# Fitting a minibinder to a helix and loop of a DUF7742 protein

Cysteine, alanine and leucine offer a partner little in the way of strong hydrogen bonds. This site on a DUF7742 domain-containing protein from Paracoccaceae placed such residues along a helix, between polar side chains and a loop with exposed backbone. The problem was to cover the nonpolar surface while satisfying the polar groups around it.

Target sequence: MREITQGDIRAAARVMLAHPQDQWQGVMQQMLYQAHCADCCRKALGVVHPRLGNGTLMSVALARQPVSEPLPSDQDYLVAIQAVIAAVLDWRAGRQR

Starting binder, 70 residues: QRLPRRRLRRLFREAPREFRRALRREARRRGDDSPFVQAVLSMSDEAFERFAAEHGDYAFEALYERFFAA

This is the structural model for those sequences.
Amino acid sequence: MREITQGDIRAAARVMLAHPQDQWQGVMQQMLYQAHCADCCRKALGVVHPRLGNGTLMSVALARQPVSEPLPSDQDYLVAIQAVIAAVLDWRAGRQR
Amino acid sequence: QRLPRRRLRRLFREAPREFRRALRREARRRGDDSPFVQAVLSMSDEAFERFAAEHGDYAFEALYERFFAA
């Protein structure tokens, strides 16, 4: 999977906000997995995946109908951002094992 | 009728050339000639086997999502 930046985290958080919180862990794991799948295809085939995107978390997130970006101080948005960061860190730790 | 996802994954792991023939049949059935599909179907058998072996389930997920998923 390509490097994850602040824009990727915000896009993923906006997807979380379209889902009940009890689904967030599963949705995040699927998005991270699919971003990695798309990255493998781009490196091997030289083409962007038509559904999964260009190998970034943002590409996967934007295809999943994220909500409009809330105000930065919105508490639900801050909670979603925290959940995304935790999932990203877990993904990175799992891959380094 | 199409095989379920788990059987398609097993076919991919055990017989990648047969799996790619199933990809070609499905793309033909759907009329899918997109650049991604053409890139996958234009690989040599050897290149496809190497792609499948190198990327495993990540390759399967990407192929399934384009060729079989609605």

Nothing was measured, and all structures and binding effects here were computational predictions.

The target's helical stretch presented Tyr33, Gln34, His36, Cys37, Cys40, Cys41, Ala44 and Leu45, and its loop ran from Val47 to Leu52. The binder faced them mainly with helices 3, 4 and 5. Each mutant was built from and compared with the best design so far, called the incumbent. Edits always refer to the binder.

## 1. Phe36Trp and Tyr58Trp

The Phe36Trp and Tyr58Trp substitutions together reduced predicted affinity for the target. Binder Phe36, in helix 3, had lain against the target's Cys41, Leu45, Val47, His49 and Pro50. Binder Tyr58, in helix 5, had covered target Tyr33, His36, Cys37 and Cys40 and hydrogen-bonded to target Arg95. Both rings grew, and the mutant could not be placed reliably on the target. Neither edit was kept.

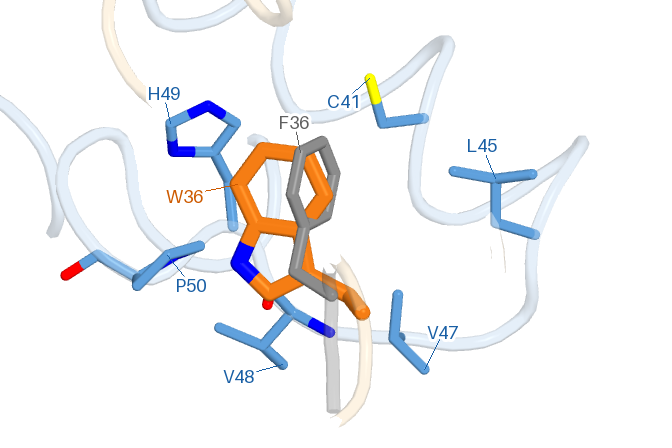
Phe36Trp overlaid on the earlier design's pose near target Cys41, Leu45 and Val47 to Pro50, with the old side chain gray, the new one orange and target residues blue. Dashes in these pictures mark polar contacts in a single prediction; the discussion ignores those that don't recur across predictions.

## 2. Phe36Trp and Asp57Glu

For Phe36Trp with Asp57Glu, the model expected binding to fall. Binder Asp57, in helix 5, had shared a backbone hydrogen bond with target Tyr33, and glutamate preserved its charge on a longer side chain. No dependable pose emerged to show what either new residue touched. The incumbent stayed.

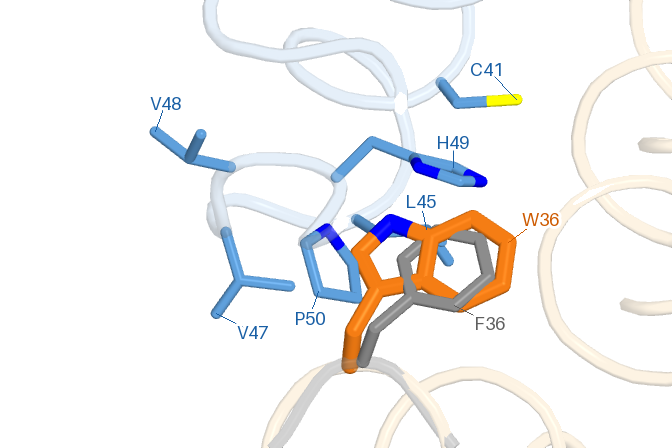
Phe36Trp with target Cys41, Leu45, Val47, Val48, His49 and Pro50.

## 3. Phe36Trp

Phe36Trp alone was predicted to make the binder bind the target worse. The binding geometry was again uncertain, so the larger ring was enough to unsettle the starting design, for reasons the contacts did not reveal. The edit was set aside.

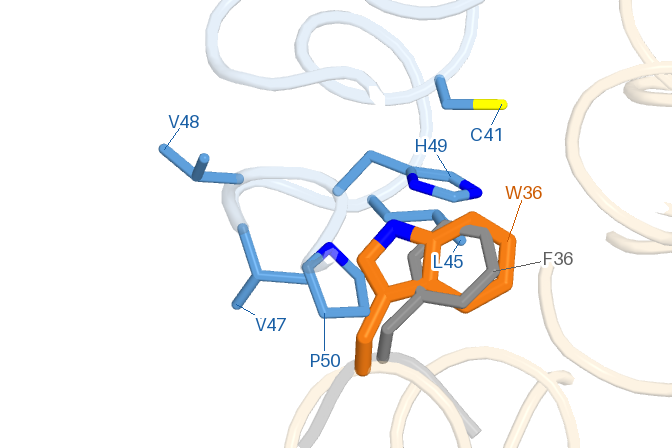
The single edit Phe36Trp beside target Cys41, Leu45 and Val47 to Pro50.

## 4. Phe51Leu and Ala62Arg

For the Phe51Leu and Ala62Arg mutant, we expected weaker binding than the incumbent's. Binder Phe51, in helix 4, had rested on target Cys41 and Ala44. Binder Ala62, in helix 5, had touched target Cys37 and shared a backbone hydrogen bond with target His49. Leucine may have covered too little, or arginine may have crowded a space suited to a methyl group. No trustworthy pose was found, and both edits were dropped.

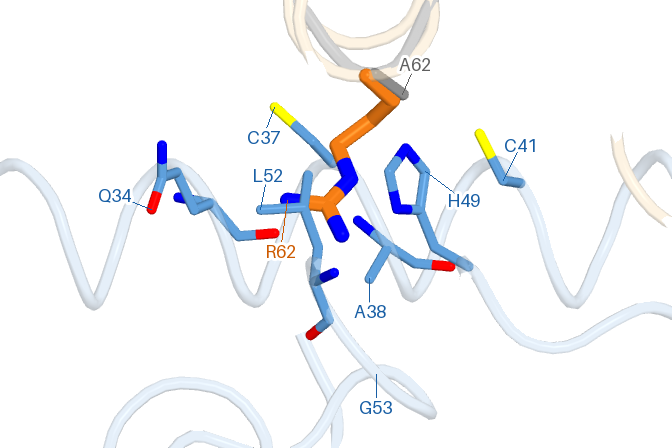
Ala62Arg overlaid on the earlier design's pose among target Gln34, Cys37, Ala38, Cys41, His49, Leu52 and Gly53.

## 5. Arg2Ile, Phe36Trp and Arg66Ala

The Arg2Ile, Phe36Trp and Arg66Ala substitutions greatly enhanced predicted affinity. Binder Trp36 retained the phenylalanine's partners and also reached target Val48. Binder Ala66 touched target Pro50, as the arginine had, while loop position 2 made no steady contact before or after. Binder Glu61 and Ala62 gained packing on target Gln34 and Cys41, respectively, while binder Ala39 and Tyr58 lost it on target Val47 and Cys40.

Tryptophan alone had been unfavorable, so the gain needed at least one companion edit. Shortening binder Arg66 may have made room near the target loop, or removing positive charge may have eased the approach to target Arg51. All three edits entered the incumbent.

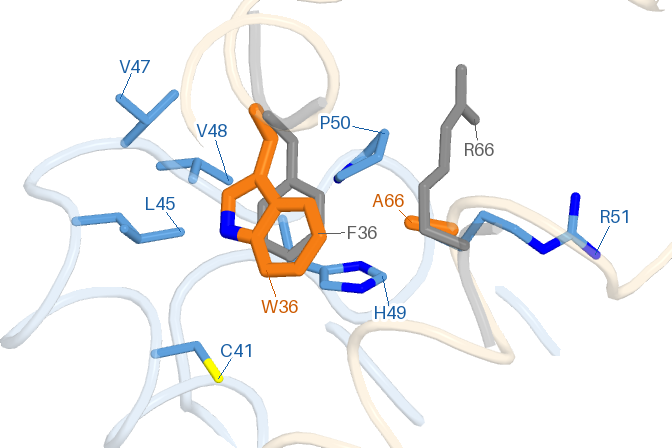
Phe36Trp and Arg66Ala with target Cys41, Leu45 and Val47 to Arg51.

## 6. Tyr58Phe and Glu65Tyr

For Tyr58Phe with Glu65Tyr, the model expected binding to fall. Binder Phe58 met the same target residues as the tyrosine: Tyr33, His36 and Cys37. In the incumbent, helix 5 residue Glu65 had formed a salt bridge and a backbone hydrogen bond with target Arg51 and packed against target Leu52. Tyrosine kept only the packing. The lost polar contacts were a plausible cost, though the edits were not separated. Neither was retained.

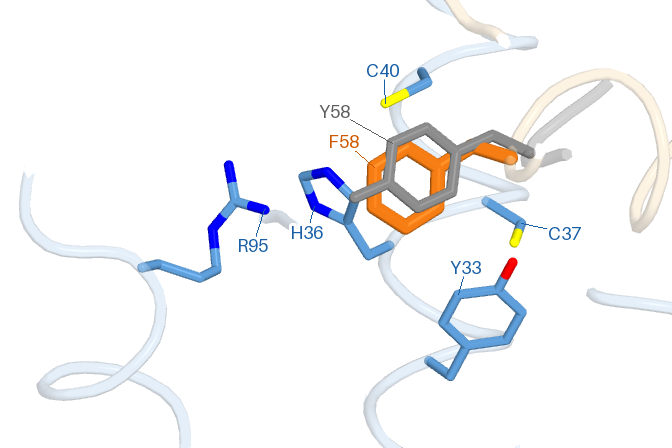
Tyr58Phe with target Tyr33, His36, Cys37, Cys40 and Arg95.

## 7. Trp36Asn, Ala62Gln and Glu65Leu

Trp36Asn, Ala62Gln and Glu65Leu were predicted to make the binder bind far worse. On the binder, asparagine replaced the broad ring spanning the target's helix and loop, glutamine added bulk beside target Cys41, and leucine removed the charge facing target Arg51. Any of these could have contributed, and the complex had no credible pose. The incumbent was unchanged.

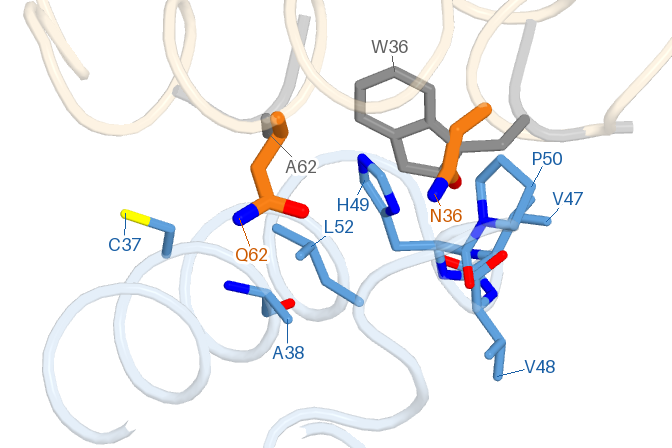
Trp36Asn and Ala62Gln overlaid on the earlier design's pose near target Cys37, Ala38, Val47 to Pro50 and Leu52.

## 8. Tyr58Pro and Glu65Gln

For the Tyr58Pro and Glu65Gln mutant, we expected stronger binding than the incumbent's. Binder Pro58 stayed against target His36 and Cys37 but left Tyr33, which gained a hydrogen bond from binder Asp57. Binder Gln65 gave up the salt bridge yet kept the backbone hydrogen bond with target Arg51 and the packing on Leu52, so that salt bridge was dispensable here. Proline is often tolerated near the start of a helix, and its compact ring may have let helix 5 settle differently. Both edits were carried forward, with the credit unresolved.

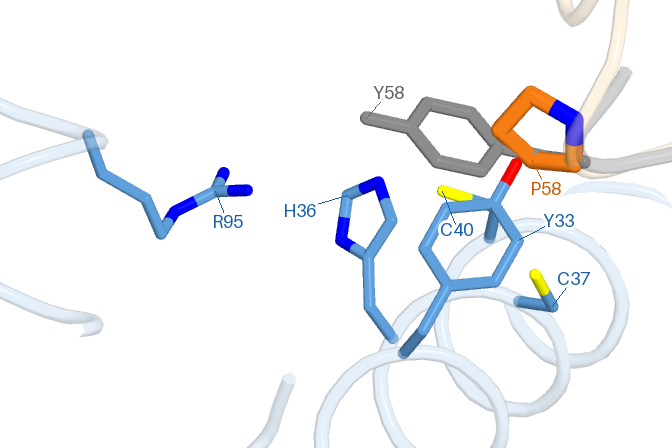
Tyr58Pro beside target Tyr33, His36, Cys37, Cys40 and Arg95.

## 9. Glu61Arg and Ala70Ile

The Glu61Arg and Ala70Ile substitutions sharply reduced predicted affinity. Binder Glu61, in helix 5, had lain across target Tyr33 and Cys37 and hydrogen-bonded to Gln34. The binder's terminal Ala70 had shared a backbone hydrogen bond with target Arg51. Reversing the charge within the interface seemed the likelier disruption, but there was no reliable pose to check this against. Both edits were discarded.

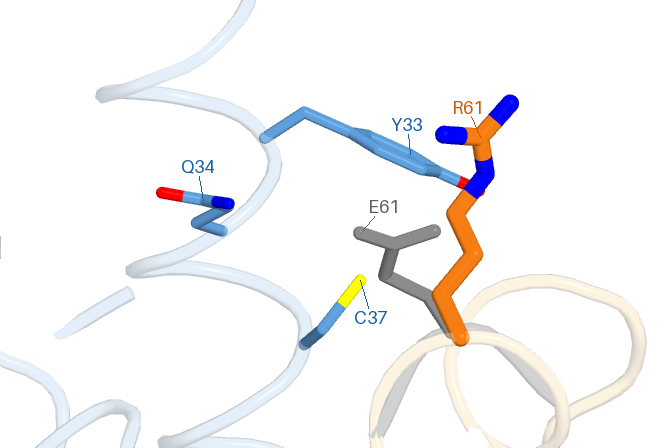
Glu61Arg with target Tyr33, Gln34 and Cys37.

## 10. Pro35Arg and Ala39Arg

For Pro35Arg with Ala39Arg, the model expected binding to rise. Both helix 3 residues had only grazed target Val47. Binder Arg35 now packed against it, while binder Arg39 lay along target Leu45 and hydrogen-bonded to its backbone. Binder Phe51 also picked up Leu45 as binder Met43 lost it. Arginine plausibly suited this edge because its hydrocarbon stem can cover nonpolar surface while its tip reaches a carbonyl or water. The pair joined the incumbent.

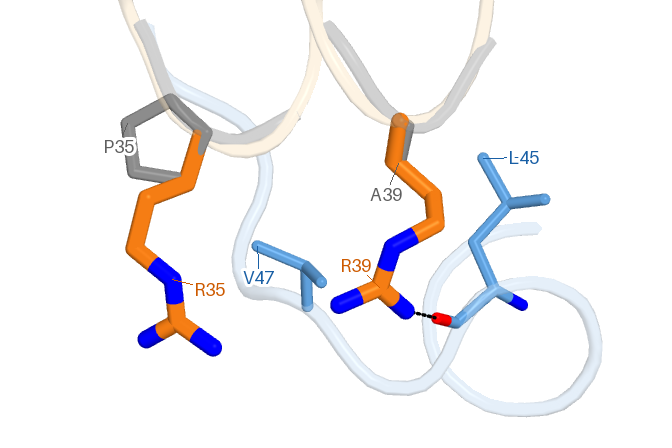
Ala39Arg and Pro35Arg with target Leu45 and Val47.

## 11. Arg30Leu and Pro58Tyr

Arg30Leu with Pro58Tyr was predicted to make the binder bind worse. Binder Arg30, in helix 2, had sat near the like-charged target Arg51, whereas leucine made no steady contact. Binder Pro58 had by now settled on target Cys37 and Cys40, and tyrosine traded Cys40 for Tyr33 and His36. Binder Met43 regained target Leu45, but the hydrogen bonds from binder Asp57 to target Tyr33 and from binder Ala70 to target Arg51 disappeared. Any relief of repulsion was apparently outweighed, perhaps by the ring displacing helix 5. Neither edit was kept.

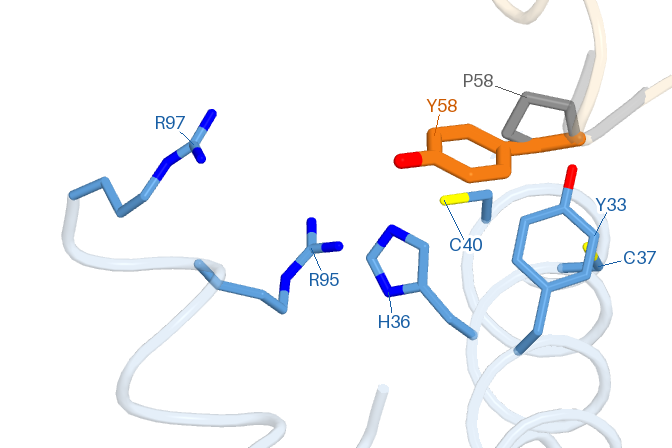
Pro58Tyr with target Tyr33, His36, Cys37, Cys40, Arg95 and Arg97.

## 12. His55Leu

For the His55Leu mutant, we expected stronger binding than the incumbent's. Binder His55, in helix 4, had touched only target Ala44, and leucine extended the contact to Cys40 and Cys41. This lone edit suggested that an aliphatic side chain matched the cysteine and alanine surface better than a polar imidazole, which is costlier to shield from water. Leu55 entered the incumbent.

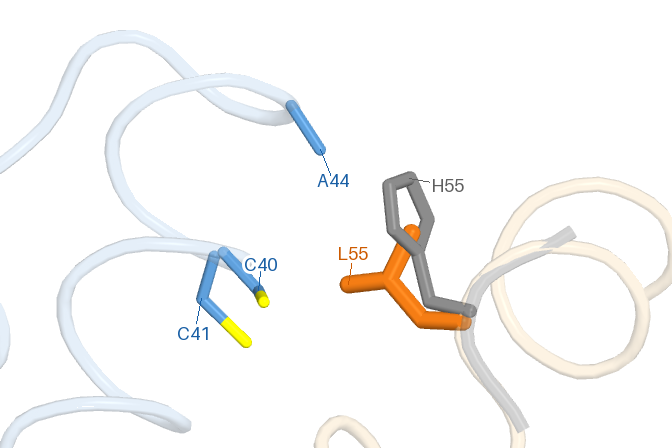
His55Leu with target Cys40, Cys41 and Ala44.

## 13. Pro58Val

The Pro58Val substitution was about neutral for predicted affinity. Valine covered target Cys37 and Cys40 as proline had, suggesting that compact nonpolar shape mattered more than proline's rigidity. Binder Leu55 lost its packing on target Cys40, Cys41 and Ala44, and the contacts did not explain why this cost so little. The incumbent kept proline.

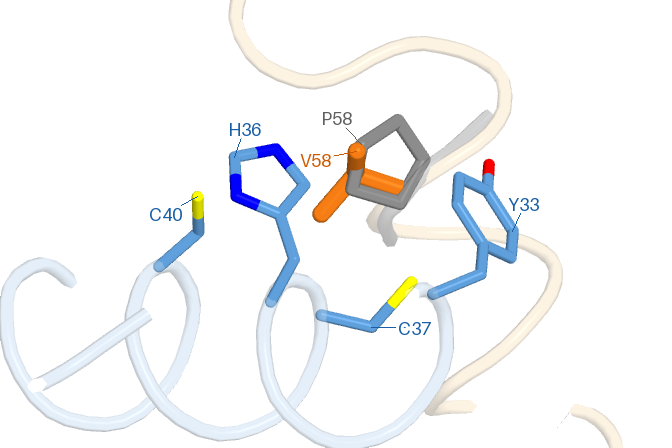
Pro58Val near target Tyr33, His36, Cys37 and Cys40.

## 14. Ala70Leu

For Ala70Leu, the model expected binding to hold roughly steady. The binder's last residue kept its backbone hydrogen bond with target Arg51, although binder Gln65 lost its own. The larger side chain found no new partner, consistent with a position that worked through its main chain. Alanine stayed.

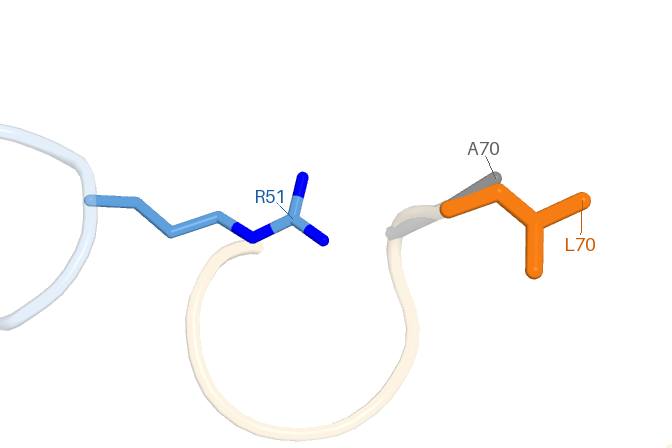
Ala70Leu beside target Arg51.

## 15. Trp36Arg and Glu61Asp

Trp36Arg with Glu61Asp was predicted to make the binder bind far worse. Arginine put a charge where the binder's indole had covered largely nonpolar surface, and aspartate shortened the side chain that had reached target Tyr33, Gln34 and Cys37. The mutant's placement was too uncertain to tell which mattered more. Both edits were dropped.

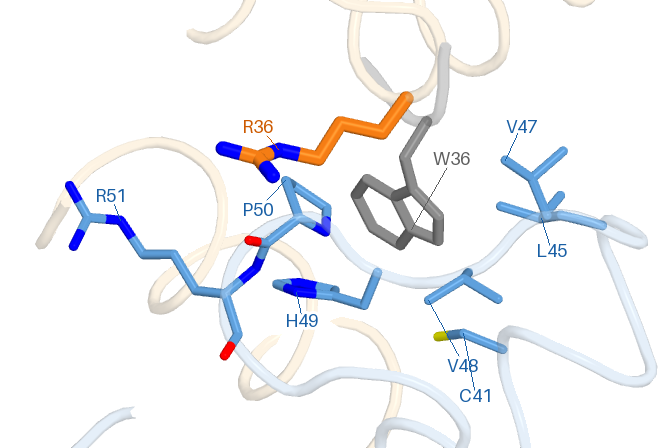
Trp36Arg overlaid on the earlier design's pose near target Cys41, Leu45 and Val47 to Arg51.

## 16. Glu61Thr and Gln65Tyr

For the Glu61Thr and Gln65Tyr mutant, we expected binding on par with the incumbent's. Binder Thr61 still packed on target Tyr33 and Cys37 but lost Gln34. Binder Tyr65 stayed on target Leu52 and exchanged the backbone hydrogen bond with Arg51 for a hydrogen bond to Gln34. One edit may thus have compensated for the other, which would help explain why tyrosine was tolerated here but accompanied a decline in mutant 6. The incumbent remained.

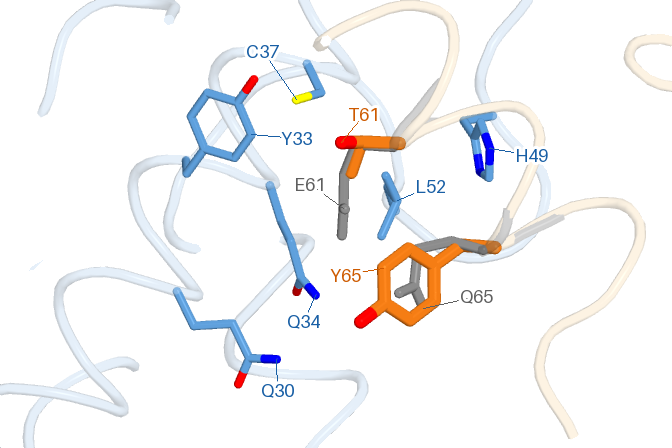
Gln65Tyr and Glu61Thr with target Gln30, Tyr33, Gln34, Cys37, His49 and Leu52.

## The final design and the target's preferences

The best design was mutant 12, carrying Arg2Ile, Pro35Arg, Phe36Trp, Ala39Arg, His55Leu, Tyr58Pro, Glu65Gln and Arg66Ala. Its interface was modelled with confidence, and it was predicted to bind far better than the start.

Final sequence: QILPRRRLRRLFREAPREFRRALRREARRRGDDSRWVQRVLSMSDEAFERFAAELGDPAFEALYQAFFAA

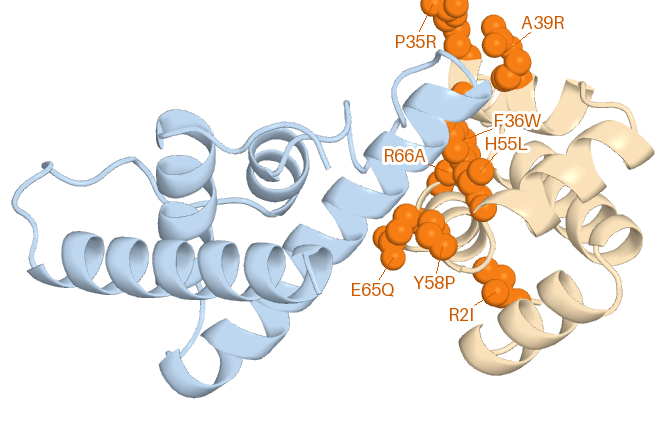
The whole final complex, with the target pale blue, the binder pale orange and side chains that differ from the start as orange spheres.

The predictions favored a nonpolar center. Binder Trp36 spanned target Cys41, Leu45 and Val47 to Pro50, but succeeded only in designs also carrying Ile2 and Ala66. Binder Phe51 and Leu55 covered the target patch around Cys41 and Ala44, and a compact proline or valine at binder position 58 fitted target Cys37 and Cys40.

At the rim, the predictions favored long polar side chains: the binder's Arg35 and Arg39 over target Val47 and Leu45, Asp57 bonded to target Tyr33, and a partner for target Gln34 from binder position 61 or 65. Target Arg51 was held through backbone hydrogen bonds, with no need for a salt bridge.

The changes to avoid, each seen only alongside other edits, were a polar or charged residue at binder position 36, anything bulky at 62, arginine at 61 and a return to an aromatic ring at 58.